Mutating a nanobody against a Perkinsus olseni alpha/beta hydrolase fold protein

The target was the alpha/beta hydrolase fold-3 domain-containing protein from Perkinsus olseni.

Target sequence: MGVSPERIAIAGDSAGGDMAVLALVQLRNKKIPLPGCACLLSPWVDLADKVDYFDQTPQQTPRELPGSESVTSSSRRGSSRRRKSSYDQGAYTCVDYLPADLVVDFAQLAIGDISADDPRVSAMYADLRGLPDMLIHAGQAELLLPQIERFAAKFSAQKSDRVELEYREFEDMVHVFQLFSFCCGPDEAPNRSLSDIADFIQRHTQPRVVSDNGNPLS

Starting nanobody: QVQLQESGGGLVMTGGSLRLSCAVSGRTSSIALTAWFRQAPGKEREFVSGMSWRLGITYSADSVKDRFTISRDKTKNTVYLQMNSLKPEDTAVYYCAADDRFISGRRLKAERFEYWGQGTQVTVSS

Backbone model:
Amino acid sequence: MGVSPERIAIAGDSAGGDMAVLALVQLRNKKIPLPGCACLLSPWVDLADKVDYFDQTPQQTPRELPGSESVTSSSRRGSSRRRKSSYDQGAYTCVDYLPADLVVDFAQLAIGDISADDPRVSAMYADLRGLPDMLIHAGQAELLLPQIERFAAKFSAQKSDRVELEYREFEDMVHVFQLFSFCCGPDEAPNRSLSDIADFIQRHTQPRVVSDNGNPLS
Amino acid sequence: QVQLQESGGGLVMTGGSLRLSCAVSGRTSSIALTAWFRQAPGKEREFVSGMSWRLGITYSADSVKDRFTISRDKTKNTVYLQMNSLKPEDTAVYYCAADDRFISGRRLKAERFEYWGQGTQVTVSS
């Protein structure tokens, strides 16, 4: 190809983010030179995650109450609004356009007979050592935020100090919100995310500096 | 859009302890990283300790990692630096800084941070 691997960036969103990481794991395992960096947008990296849209306030109180207050007295109060999520910091997951049952169904179709927590299909369970510099962006209102946070934390713990993680959450944004950049101003989150990604790629696809006298990385 | 206000500085004897506070206000929902920097007279501002707000990760410069602990109270949006076993070389102005990106590394440079407090003086006497 004529292009040095360190000048290559790999990127993926959602399931493509998972595939990008798994490809890097394969290159590392085969001792093939890695791309300079990876950019993951709302990566779907844990196919075993049973994302649940219901408010998971203390599990001690099951979601009832379809008939629990069929008491006719309550019928005119519209008390249905007393449910709110506290299972995450902002309940943003409940407003994502990506429904949880669809995510579970797609995961099952994609993996067939392989277990959803197999590291060959879910990057969450792979060894993340030796992977390149990584950018991860997520929406604070997206369904997958909890697993994305877990993945970013795992990568940060396993990477060497020479490898950079840049992680950013975008307030009020949903799954793969960058898709809406064409209808947003340059200062709005979809375009700010794309600008950050471009800057990251530029910084992390430069050849490593090597001095002629063998000085370490001067 | 984000304001940082440090407090808790002062004079303390060698071997003593001090806890700095940084109140974070304004539009804090996007904050991903807070850190403490310090600047001694005639020296450049240096990284002390930092923490992710989203990932539960903390890290500190090697010179302080056994003595200083960074933490956060989410209900008050306040970041703390607990400083134990203080030495005269810890004398400096301590600054709180924040940014919307979490960036890994023990040698975070001050220029990577967008938001800054005014600083609080810590003086360690013999």

Every structure and outcome here came from computational prediction, and none was measured in a lab.

1. The first variant was L55R/F102M. In the nanobody's CDR2, L55 rested against target E149, A152 and Y167, while F102 in CDR3 lay against target L165 and Y167 and shared a backbone hydrogen bond with the latter. The variant was predicted to associate far less readily than the starting design. No reliable pose emerged. Disturbing two hydrophobic contacts was a plausible cause, though the effects of the two mutations could not be separated.

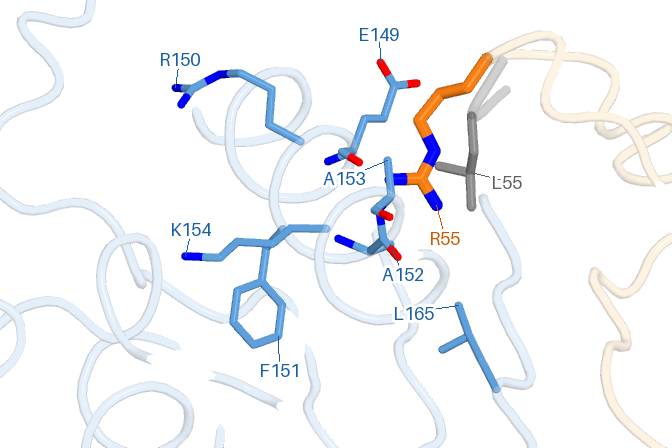
L55R overlaid on the earlier pose, with the old side chain in gray, the new one in orange and target residues including E149, A152 and A153 in blue. Throughout, dashed lines are the polar contacts of just the one model drawn; only those that persist from model to model count as bonds in the text.

2. R101Y replaced a CDR3 arginine that lay against target E166 and R168, close to the like-charged R203. The prediction was that the nanobody would bind far less tightly than the starting design. The tyrosine touched and hydrogen-bonded to target R168 and D196, and binder I103 reached target E166, but binder S104 lost a hydrogen bond to the backbone of target L165. Perhaps the new contacts could not make up for removing a positive charge beside E166.

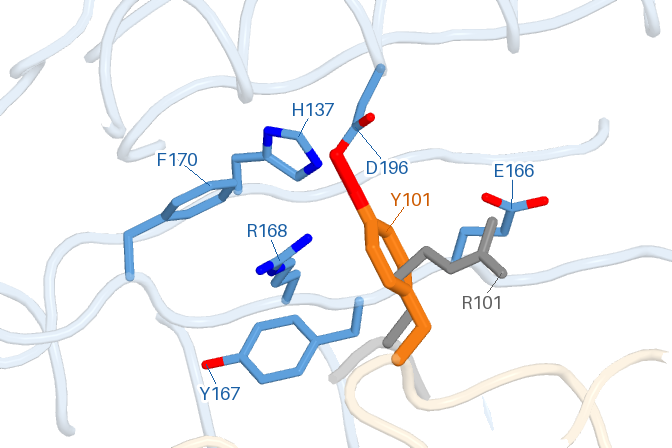
R101Y with target E166, R168 and D196.

3. L55Q put a polar amide in place of the leucine that touched target E149, A152 and Y167. With it, the nanobody was expected to bind much worse than the starting design. The complex could not be modelled with confidence, so the explanation remained an inference: this patch between a helix and a strand probably preferred a nonpolar side chain.

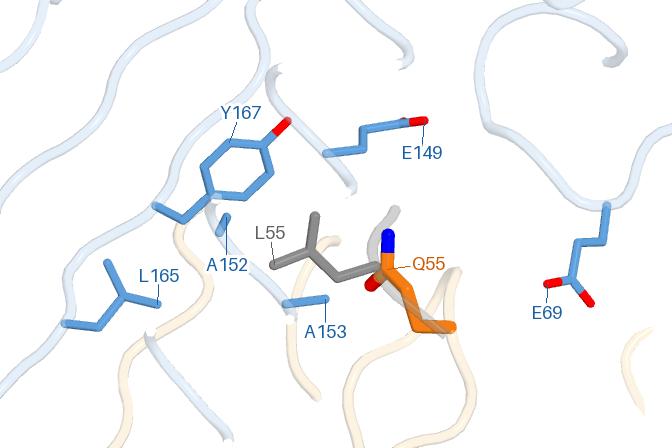
L55Q with target E149, A152 and Y167.

4. R106H changed the CDR3 arginine that formed a salt bridge with target D161. The computed interaction roughly matched that of the starting design, which was retained. Histidine still leaned on D161 without the salt bridge, suggesting that the charge pair contributed little.

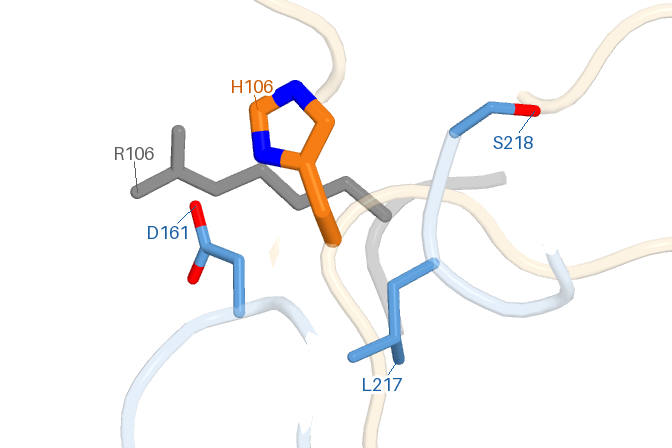
R106H with target D161, L217 and S218.

5. R54K/S104Q altered two loops. In CDR2, R54 touched target Y167 and formed a salt bridge with E169, while S104 in CDR3 hydrogen-bonded to target K159 and the backbone of L165. The pair was predicted to benefit binding, and this became the best design so far. K54 kept only a packing contact with E169. Q104 hydrogen-bonded to target S156, lay along K159 and preserved the backbone pairing with L165. Elsewhere, binder I57 met target A153, and binder R106 traded its salt bridge with target D161 for a backbone hydrogen bond. Glutamine's longer reach may have helped, but this variant could not assign credit to either mutation.

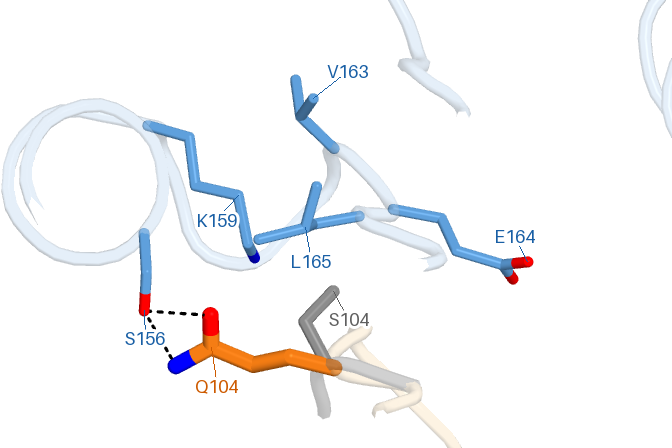
S104Q with target S156, K159 and L165.

6. Q104G removed the new side chain that reached target S156 and K159. Predicted binding weakened relative to the R54K/S104Q design. Glycine kept the backbone hydrogen bond with target L165, but the side-chain contacts disappeared, as did the contact between binder I57 and target A153. The glutamine side chain therefore seemed useful, although glycine's flexibility may also have loosened the loop.

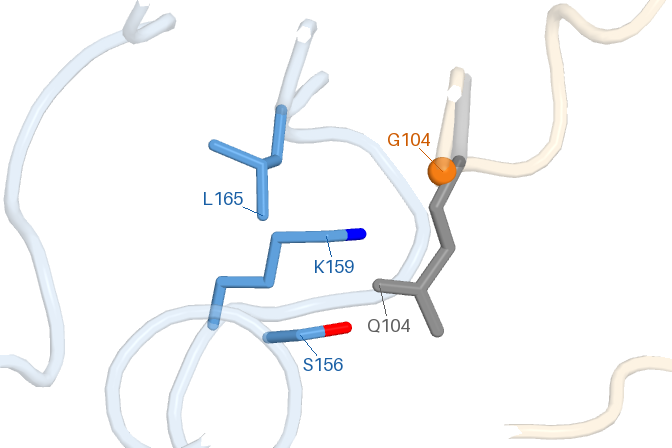
Q104G with target S156, K159 and L165.

7. R101K put a different positive residue where arginine lay against target E166 and R168. This variant was predicted to associate about as readily as the best design so far and was not carried forward. Lysine touched the same residues, with its charge now near target R168 instead of R203. Taken with the tyrosine result, this suggested that the position suited a flexible, positive side chain.

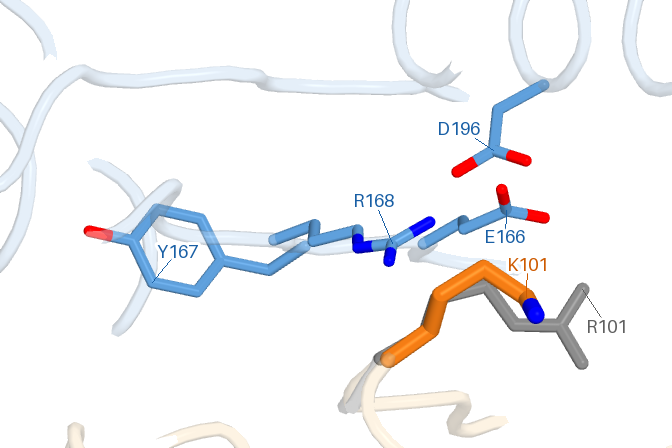
R101K with target E166, R168 and D196.

8. G105S added a small side chain to a CDR3 glycine that only grazed target K159, D161, V163 and E164. The nanobody was expected to bind more tightly, so the mutation joined R54K/S104Q in the best design so far. Serine settled against E164 and hydrogen-bonded to it. A hydroxyl is a good partner for a carboxylate, and replacing glycine may also have steadied the loop.

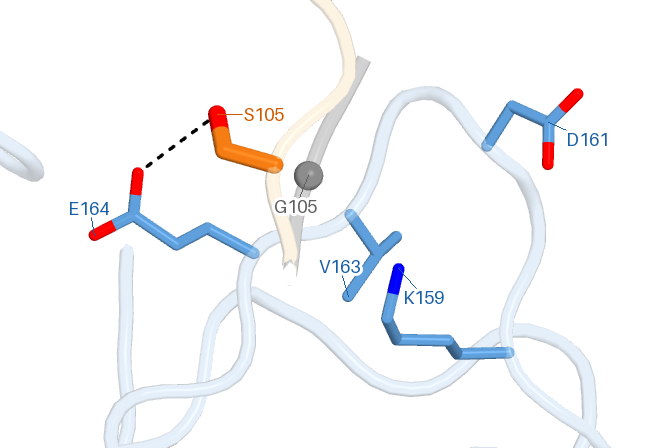
G105S with target K159, D161, V163 and E164.

9. R106P replaced an arginine that by now sat near another positive residue, target R162. With proline in place, modelled binding was about the same, and the best design so far kept its arginine. The ring rested against R162. Since histidine had also been tolerated, the interface apparently depended little on this side chain.

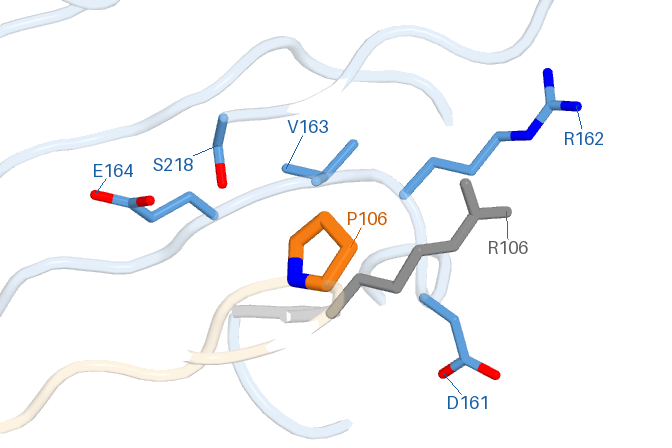
R106P with target D161, R162 and V163.

10. L55K introduced a positive charge at the leucine that contacted target E149, A152 and Y167. The predicted interaction was far weaker than that of the best design so far. K55 made no lasting contact with the target, although neighboring K54 gained salt bridges to target E149 and E169. As with glutamine, and possibly arginine, the likely problem was lost hydrophobic packing, which the nearby charge pairs did not replace.

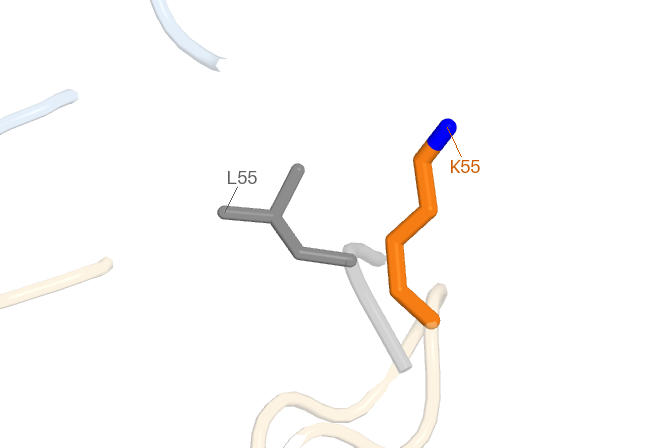
L55K, with the earlier binder overlaid on the new pose.

11. D100Y/F102L changed two CDR3 residues. D100 formed a salt bridge with target R168, and F102 covered target L165 and Y167. The pair was predicted to be detrimental relative to the best design so far. Y100 touched R168 without pairing charges, while L102 kept its packing and backbone bond with Y167 but no longer reached L165. Either loss, or both, could have been responsible.

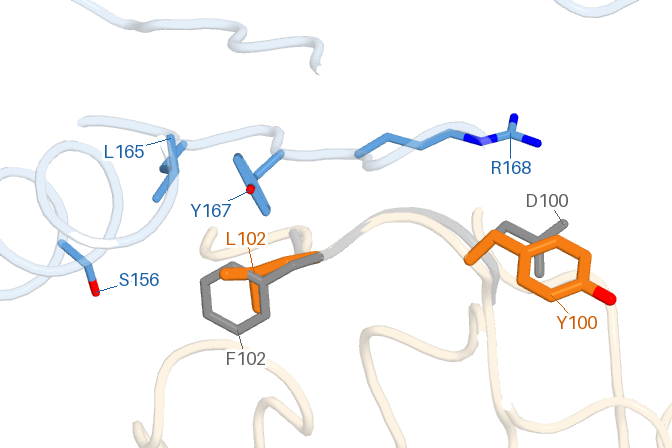
D100Y/F102L with target L165, Y167 and R168.

12. D100E lengthened the acidic side chain paired with target R168. Computed binding held about steady, and aspartate stayed in the design. Glutamate made the same salt bridge, suggesting that the pairing could accommodate either length.

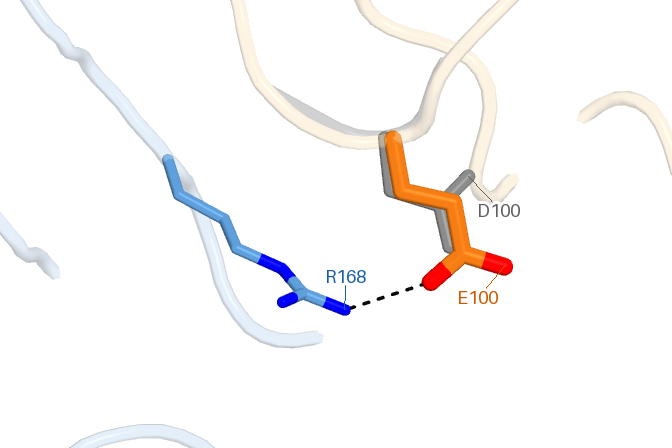
D100E with target R168.

13. L33M changed a CDR1 residue that had no consistent contact with the target. The variant was predicted to associate more readily than the best design so far, and the mutation was carried forward. Methionine made no consistent contact either, so the contacts did not explain the gain. An indirect effect on how the loops sat was one possibility.

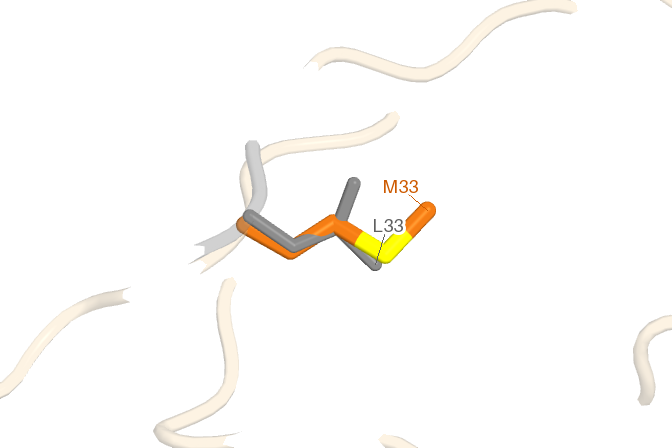
L33M, with no target residue near enough to be drawn.

14. F102A/R112Y removed the ring that covered target L165 and Y167, along with a CDR3 arginine that formed salt bridges with target E164 and E166 and lay against R203. The nanobody was expected to bind far less tightly than the best design so far. A102 kept only the backbone bond with Y167, and Y112 found no stable partner. Binder K54 gained a salt bridge to target E169, but binder L55 lost target E149 and Y167, and binder I57 lost target A153. Weaker CDR3 anchoring may thus have unsettled CDR2, though neither mutation could be blamed alone.

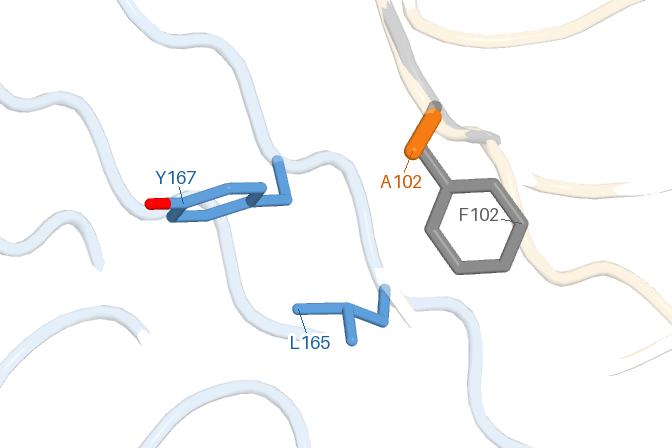
F102A with target L165 and Y167.

15. R27L replaced the CDR1 arginine that formed a salt bridge with target E171. The modelled interaction was about as strong as that of the best design so far, which stayed unchanged. Leucine made no persistent contact, so the salt bridge appeared dispensable, as charge pairs exposed to water often are.

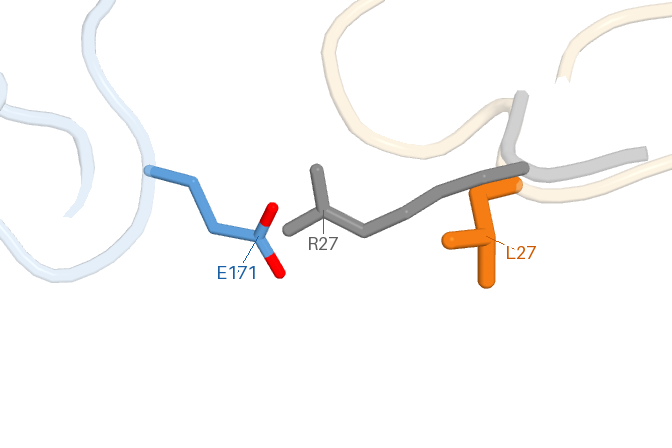
R27L with target E171.

The best design overall carried L33M/R54K/S104Q/G105S. It had a confidently modelled interface and was predicted to bind far better than the starting nanobody.

Final sequence: QVQLQESGGGLVMTGGSLRLSCAVSGRTSSIAMTAWFRQAPGKEREFVSGMSWKLGITYSADSVKDRFTISRDKTKNTVYLQMNSLKPEDTAVYYCAADDRFIQSRRLKAERFEYWGQGTQVTVSS

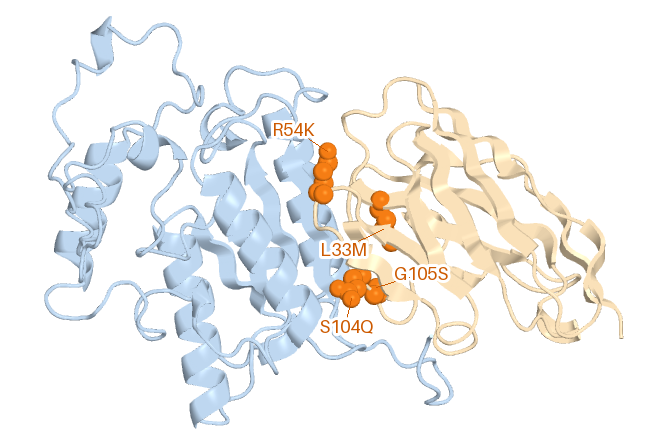
The final complex, with the target in pale blue, the nanobody in pale orange and the side chains that differ from the start as orange spheres.

Overall, the predictions favored a CDR3 that paired its backbone with the target strand at L165 and Y167, with hydrophobic packing alongside. Leucine at binder position 55 was the clearest preference, since every polar or charged replacement came with a large predicted loss. Binder F102 also looked worth keeping, although it was only ever changed together with another residue.

Around that core, the predictions favored glutamine at binder position 104 to reach target S156 and K159, serine at 105 to bond with target E164, and arginine or lysine at 101 beside target E166. They were also consistent with keeping an acid at 100 for target R168 and arginine at 112 for target E164 and E166. Methionine at 33 helped for reasons unknown, lysine at 54 was never tested alone, and positions 27 and 106 tolerated the changes tried. The mutations to avoid were polar or charged residues at 55, tyrosine at 101, glycine at 104, and shrinking F102 while removing a nearby salt bridge.